# Side-chain replacements in a minibinder for a RES domain-containing protein

The target, a RES domain-containing protein from Microbacteriaceae: MLLHRVFLHDPAAAPGKSGHATYLHKPQGAGRWDNPALYDAWYLSPAAEGAVGETLGNLATWSADMLEHPSGLRRALATFSVDDDLSIFDFDDTTNLQHLGMRPSQVVIRNKAFTQSKAAALFAETHHDGRRRWAGVSWWSYHRPSWRNVMLWATPAEPAPLTLQSVQPLTLSSISVIEAARALSKPLP

The starting minibinder, 77 residues long: SELEEMKKELDSGDLKFLKKVRIFLINKAIDLNSFGAGDDEKSREILKSANRVQEYAEKGDDEAQWKEIKKAFDKHF

Folding the sequences together gives this model.
């Protein structure tokens, strides 16, 4: 399956270095599933317009400024491939929520200590042979419930199994930006 | 540092620097709240300041808005 991420792109950056699609900005800890003492978190969308919307959706006004940085770098869309059989804990599954003692509204609750504790518990789950049970989690988007979000955890011993497929610079004319703007009712200039 | 440069540019009041300050504030808010962090109070306050910079640039000098931009900037940076 394909997964997408919006990031600040430096075309000269090497893999794993700041400005490359494979670089995660640190420190993490602000995300609802973040546990930087345990893992790095990859936040991704299976829809390109979803990645745009999850990055920019809290901005009241959409303009070209949102795609820029004072350093001169611009936002781009990274597309990764990952195996379709990757084990992901789905928070949209009511049976899964019942096993965690959660209600659907608690998935997007403003209590990060609560959601981060649930992510840490899932990260610790193993099969009987000691292999990690889940590669990450998926949940519905607060911005648009029909959008799905994915978070994949990564450690040095168990990196996220992402293969970079493409990087596309973003403009206000990019189809992913236009589709995200339409979906979130954000007027474009 | 980038932060000290933004403080100097904010104090200038020049419209070309106000766009750069707005872009800086937008990026800090994005960094704090992507993928479900959209209810973070710090990120929301920074976004309000970015909107005030835009309103100031569009509607002319408003000392009250300018003071609120500087206050929010100093609080968070």
């Amino acid at each position: 399956m394909l997964l997408h991420r919006v990031f600040l792109h430096d075309p000269a950056a090497a893999p794993g270095k700041s400005g490359h699609a494979t670089y995660l900005h640190k420190p993490q800890g602000a995300g609802r599933w973040d546990n930087p003492a345990l893992y790095d978190a990859w936040y991704l969308s299976p829809a390109a317009e979803g990645a745009v919307g999850e990055t920019l959706g809290n901005l009241a006004t959409w303009s070209a400024d949102m795609l820029e940085h004072p350093s001169g770098l611009r936002r781009a869309l990274a597309t990764f491939s990952v195996d379709d059989d990757l084990s992901i804990f789905d928070f949209d599954d009511t049976t899964n929520l019942q096993h965690l003692g959660m209600r659907p509204s608690q998935v997007v609750i403003r209590n990060k200590a609560f959601t981060q504790s649930k992510a840490a518990a899932l990260f610790a789950e193993t099969h009987h042979d000691g292999r990690r049970r889940w590669a990450g989690v998926s949940w519905w988007s607060y911005h648009r419930p029909s959008w799905r979000n994915v978070m994949l955890w990564a450690t040095p011993a168990e990196p996220a199994p992402l293969t970079l497929q493409s990087v596309q610079p973003l403009t206000l004319s990019s189809i992913s930006v236009i589709e995200a703007a339409r979906a979130l009712s954000k007027p474009l200039p | 540092s980038e932060l000290e440069e933004m403080k100097k540019e904010l104090d200038s009041g020049d419209l070309k620097f106000l766009k750069k300050v707005r872009i800086f504030l937008i990026n800090k808010a994005i960094d704090l709240n992507s993928f479900g962090a959209g209810d973070d109070e710090k990120s929301r306050e920074i976004l309000k300041s970015a909107n005030r910079v835009q309103e100031y640039a569009e509607k002319g000098d408003d000392e009250a808005q300018w003071k609120e931009i500087k206050k929010a900037f100093d609080k968070h940076f």

The binder lays its second helix across a site that includes target Leu59, Asp65, Met66 and Arg75, along with a target loop carrying Glu68, His69 and Pro70. Just beyond that helix, binder Phe35 settles against target Tyr43, Leu44, Glu54 and Asn149. The binder's third helix passes near target Leu59 and Arg110.

All structures here are predicted, and every binding outcome is computed from them rather than measured. Each variant makes one replacement in the current lead, meaning the best binder so far.

## Variant 1: Asp40 to Tyr

How would Asp40 to Tyr change the binder's engagement with the target?

Prediction: It leaves engagement about the same. Asp40, in the binder loop between the second and third helices, has no steady partner. Tyrosine reaches target Asn58 and Arg110, while elsewhere binder Ile26 loses touch with target Leu59. The new contacts bring no clear net benefit, and the starting design remains the current lead.

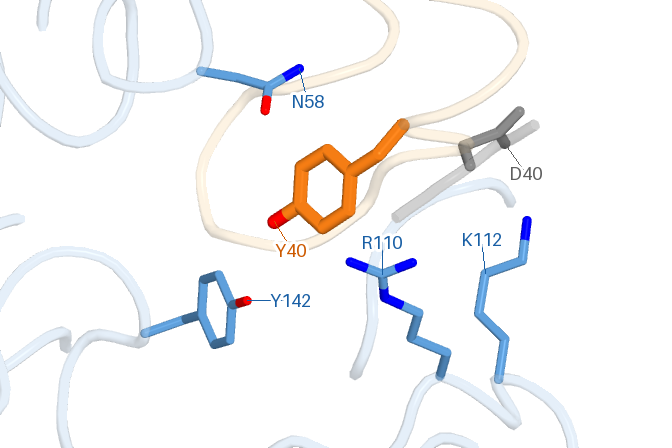
Asp40 to Tyr, with the old side chain in gray, the new one in orange, and target Asn58, Arg110, Lys112 and Tyr142 in blue. In every panel, a dashed line is a polar contact in that particular model; the description keeps to bonds found in a majority of the models.

## Variant 2: Ile23 to Ser

After Ile23 to Ser, how well does this binder bind?

Prediction: Probably less well than before. Ile23, on the binder's second helix, nestles against target Asp65, Glu68, His69 and Pro70. Small, polar serine reaches only Pro70, and binder Asn27 loses its hydrogen bond to the backbone of target Glu68. Isoleucine's bulk seems to help seat the helix against this loop, and it stays.

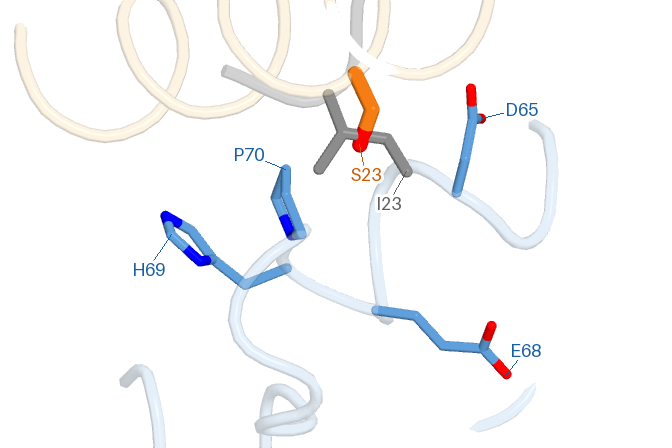
Ile23 to Ser, beside target Asp65, Glu68, His69 and Pro70.

## Variant 3: Asp40 to Gln

Does the Asp40 to Gln variant represent an improvement in binding?

Prediction: No; binding is neither clearly better nor worse. Glutamine removes a negative charge from the binder loop and only grazes target Arg110 and Tyr142, where aspartate has no lasting contact. So light a touch apparently adds little, and the replacement is dropped.

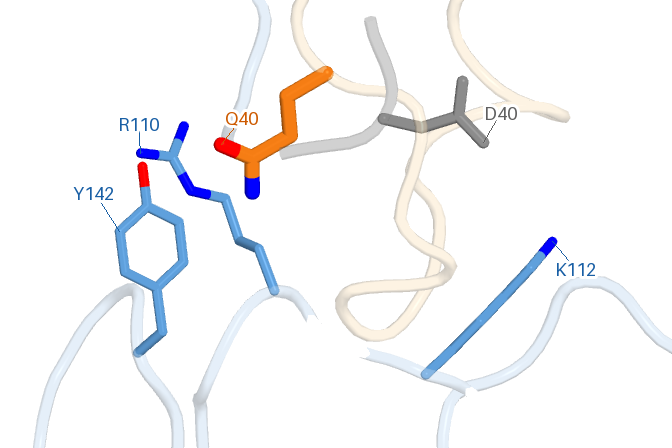
Asp40 to Gln, with target Arg110, Lys112 and Tyr142.

## Variant 4: Glu2 to Leu

Does Glu2 to Leu impair binding to the target?

Prediction: No, it improves binding. Glu2, at the start of the binder's first helix, merely brushes target His69 and Pro70, whereas leucine rests against Pro70. Proline's ring offers a nonpolar surface, which probably suits a hydrocarbon side chain better than a charged one. A close approach between like charges, binder Arg44 and target Arg110, also disappears, though that happens in variant 1 without any net gain. Leu2 joins the current lead.

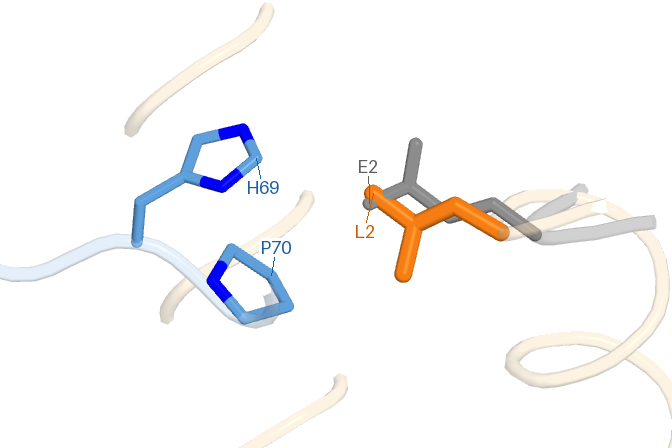
Glu2 to Leu, next to target His69 and Pro70.

## Variant 5: Ile23 to Ala

Is the Ile23 to Ala variant worth pursuing for binding?

Prediction: No, it binds far worse. Alanine keeps the contact with target Pro70 but gives up those with Asp65, Glu68 and His69. Binder Asn27 also trades its hydrogen bond to the backbone of target Glu68 for one to that of Asp65. Since alanine is nonpolar too, the loss suggests that size and shape matter here. The current lead keeps Ile23.

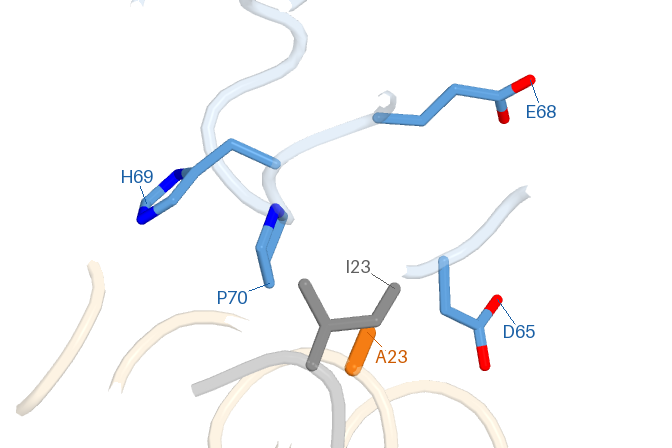
Ile23 to Ala, with target Asp65, Glu68, His69 and Pro70.

## Variant 6: Ser49 to Ala

Does Ser49 to Ala render the binder less effective at binding the target?

Prediction: No; it is about equally effective. Neither side chain makes steady contact with the target from this spot on the binder's third helix. Alanine generally favors helices, and a salt bridge appears between binder Asp40 and target Arg110, yet no advantage emerges. Ser49 is retained.

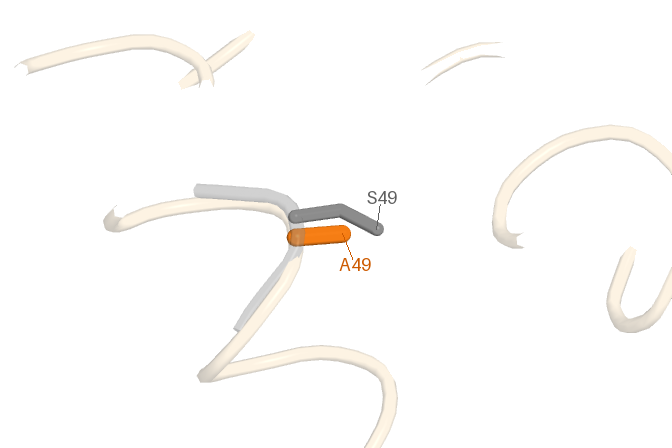
Ser49 to Ala, with no target residue close enough to be drawn.

## Variant 7: Ile23 to Ser, alongside Leu2

How would Ile23 to Ser change engagement now that the binder carries Leu2?

Prediction: It weakens engagement greatly. Serine forms a hydrogen bond to the backbone of target Asp65 but forfeits isoleucine's broad fit against the site. Nearby, binder Lys20 parts from target Pro70, and binder Ile26 from target Met66. The new bond appears to be poor compensation, and Leu2 does not rescue the replacement, which is discarded again.

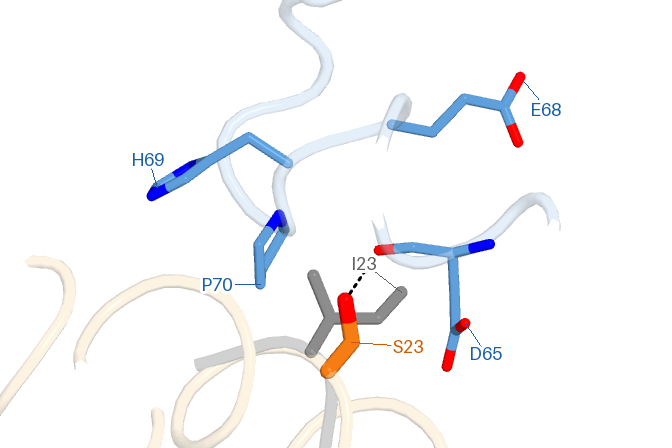
Ile23 to Ser, shown with target Asp65, Glu68, His69 and Pro70.

## Variant 8: Ile23 to His

After Ile23 to His, how well does this binder bind?

Prediction: Probably less well than the current lead. Histidine still leans on target Asp65 and Pro70 and adds hydrogen bonds to the backbones of Asp65 and Glu68, but it misses His69. Binder Arg22 loses its salt bridge to target Asp65, and binder Lys20 and Ile26 shed contacts too. The polar ring may make its bonds at its neighbors' expense. Ile23 stays.

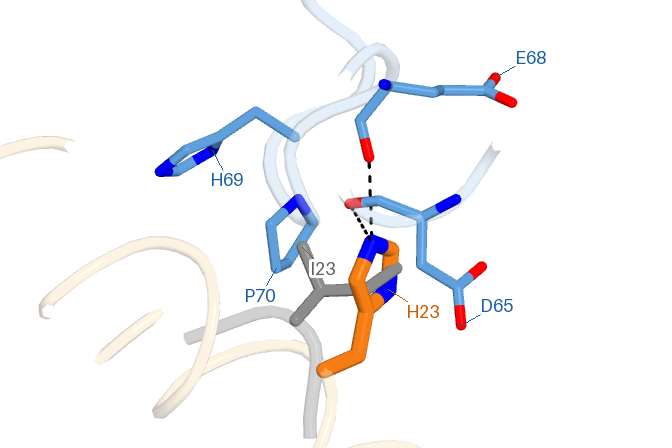
Ile23 to His, near target Asp65, Glu68, His69 and Pro70.

## Variant 9: Gln54 to Asn

Does the Gln54 to Asn variant represent an improvement in binding?

Prediction: Yes, an improvement. Gln54, on the binder's third helix, has no regular partner. Asparagine, one carbon shorter, forms hydrogen bonds with target Thr61, including its backbone, and with Ser63. The shorter arm plausibly positions the amide better for this polar loop.

Salt bridges also appear from binder Lys19 to target Glu68 and from binder Asp39 to target Arg32, so some of the benefit may come from a shift in how the whole binder sits. Asn54 is carried forward with Leu2.

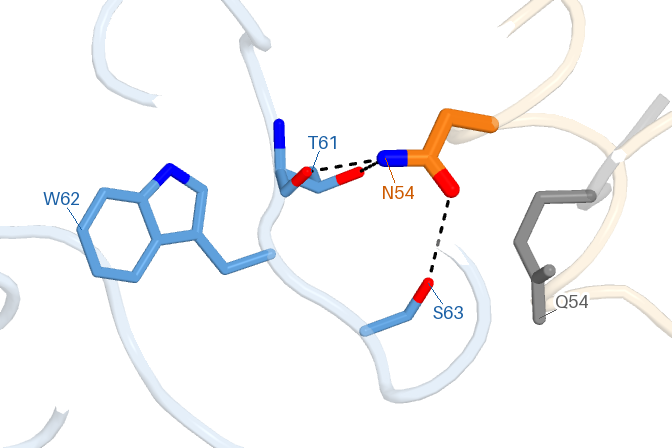
Gln54 to Asn, with the old binder laid onto the new pose beside target Thr61, Trp62 and Ser63.

## Variant 10: Leu47 to Phe

Does Leu47 to Phe impair binding to the target?

Prediction: Yes, binding is impaired. In the current lead, Leu47 on the third helix lies against target Asn58. Phenylalanine reaches target Leu59 as well, but binder Ile30 loses its own contact with Leu59, and binder Asn33 loses its backbone hydrogen bond to target Asn58. The larger ring may crowd an already occupied patch, and it is not kept.

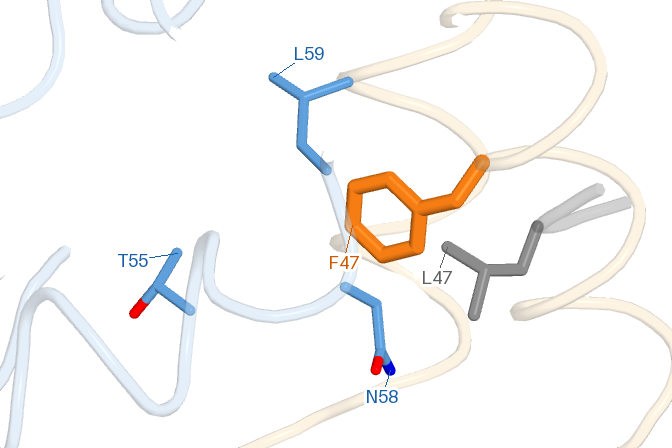
Leu47 to Phe, with target Thr55, Asn58 and Leu59.

## Variant 11: Ile23 to Trp

Is the Ile23 to Trp variant worth pursuing for binding?

Prediction: No, it binds far worse. Tryptophan touches the same target residues as isoleucine and adds hydrogen bonds to the backbones of Asp65 and Glu68. Around it, however, binder Lys19 and Arg22 lose their salt bridges, and binder Lys20 leaves target Pro70. The bulky ring probably unsettles the helix's fit, costing more than its own contacts return. The current lead is unchanged.

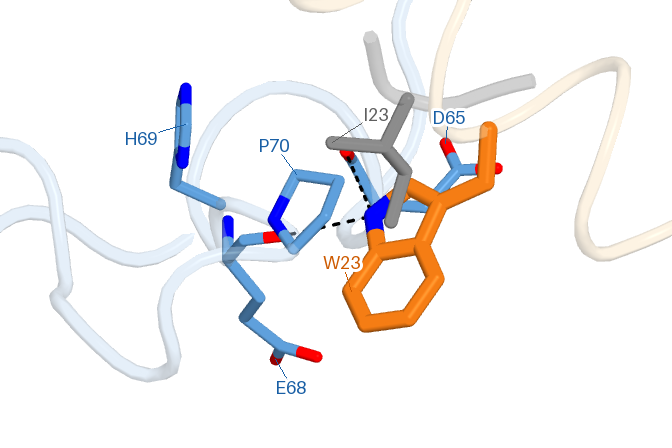
Ile23 to Trp, beside target Asp65, Glu68, His69 and Pro70.

## Variant 12: Asn27 to His

Does Asn27 to His render the binder less effective at binding the target?

Prediction: Yes, less effective. Asn27, on the binder's second helix, touches target His69 and forms hydrogen bonds with Arg75 and the backbone of Glu68. Histidine preserves these and also reaches target Asp65, Met66 and Pro70. Yet binder Lys19, Lys20 and Arg22 lose the same contacts as in variant 11, again suggesting that extra bulk disturbs the helix. Asn27 stays.

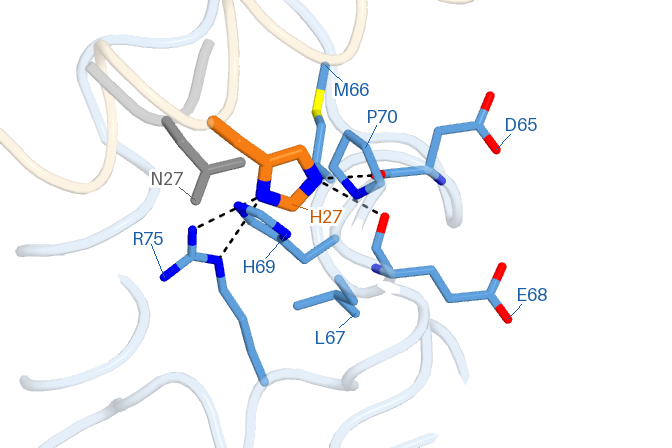
Asn27 to His, with target Asp65 through Pro70 and Arg75.

## Variant 13: Asn54 to Lys

How would Asn54 to Lys change the binder's engagement with the target?

Prediction: It weakens engagement. Asparagine's hydrogen bonds to target Thr61 and Ser63 vanish, and lysine finds no steady partner. The salt bridges from binder Lys19 and Asp39 that arrive with Asn54 also go. A long, charged side chain seems a poor substitute for the compact amide, so Asn54 remains.

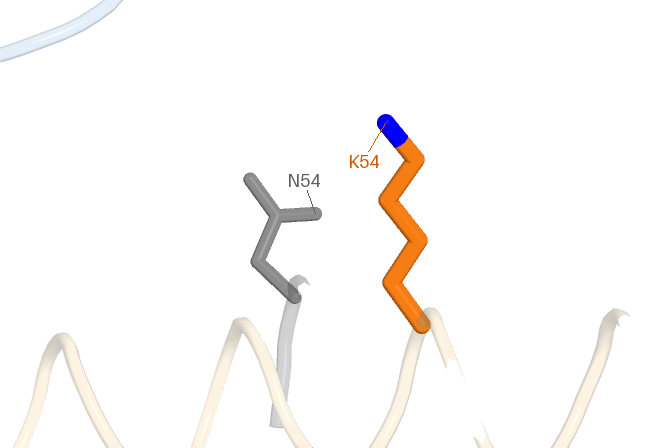
Asn54 to Lys, with the old binder laid onto the new pose and no target residue near enough to be drawn.

## Variant 14: Lys19 to Leu

After Lys19 to Leu, how well does this binder bind?

Prediction: Probably far less well than before. Lys19, on the binder's second helix, forms a salt bridge with target Glu68. Uncharged leucine cannot do so and makes no lasting contact of its own. Binder Asn54 also loses hydrogen bonds to target Ser63 and the backbone of Thr61, hinting that these separate contacts support the same pose. Lys19 is retained.

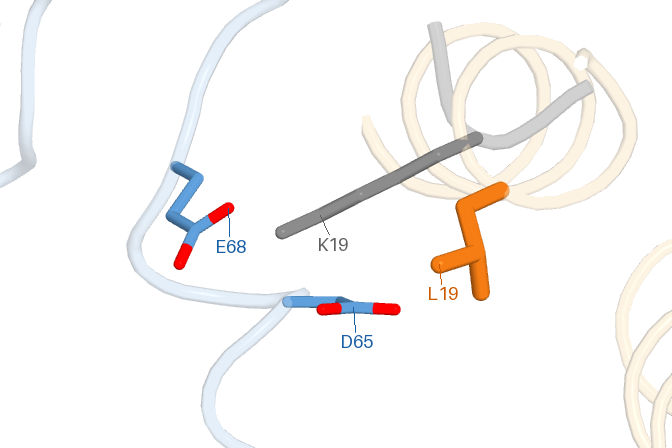
Lys19 to Leu, near target Asp65 and Glu68.

## Variant 15: Ala57 to Lys

Does the Ala57 to Lys variant represent an improvement in binding?

Prediction: Yes, an improvement. Ala57, on the binder's third helix, has no steady target contact. Lysine reaches target Asp65 to form a salt bridge, joining binder Arg22 at that acidic residue. The added charge pairing probably outweighs losses elsewhere, including the salt bridge from binder Asp39 to target Arg32 and the hydrogen bond from binder Asn54 to the backbone of target Thr61. Lys57 is carried forward.

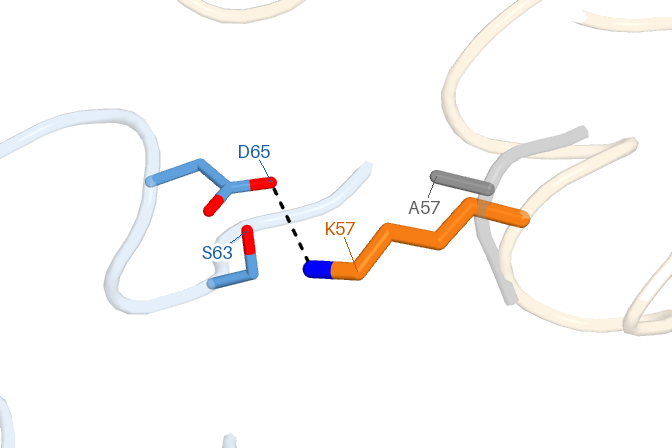
Ala57 to Lys, with target Ser63 and Asp65.

## The final design: Glu2 to Leu, Gln54 to Asn and Ala57 to Lys

The best design overall is variant 15: SLLEEMKKELDSGDLKFLKKVRIFLINKAIDLNSFGAGDDEKSREILKSANRVNEYKEKGDDEAQWKEIKKAFDKHF

It is predicted to bind far better than the starting design, and its interface is modelled with confidence.

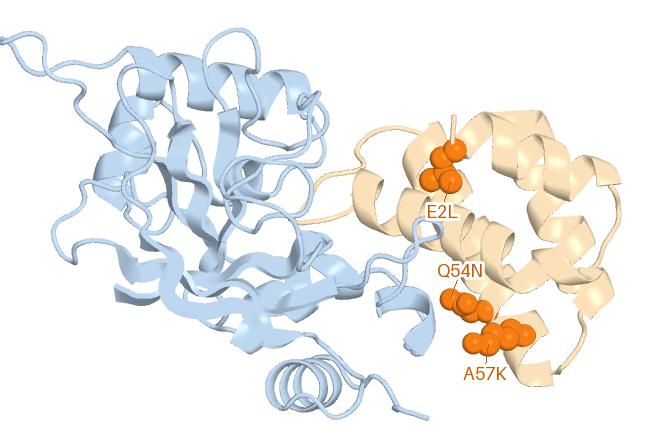
The final complex, with the target in pale blue, the binder in pale orange and the side chains that differ from the start as orange spheres.

## What this target wants from a binder

The predictions favor a closely fitted second helix, with a medium-sized, branched, nonpolar isoleucine at binder position 23 and a compact, hydrogen-bonding asparagine at 27. Leucine at binder position 2 adds nonpolar cover for target Pro70. Binder Ile26, Ile30 and Phe35 extend the modelled interface, though no variant tests them.

Around this core, the predictions favor positive charges facing the target's acidic residues: binder Lys19 for Glu68, and binder Lys57, alongside the untested Arg22, for Asp65. Asparagine is preferred to glutamine or lysine at binder position 54, although it is not among the final design's steady contacts, so its role there is uncertain.

The predictions discourage shrinking binder Ile23, putting the tested aromatic rings at positions 23, 27 or 47, and exchanging Lys19 for leucine. The replacements tried at 40 and 49 make little difference. A new contact is best judged together with what its neighbors lose.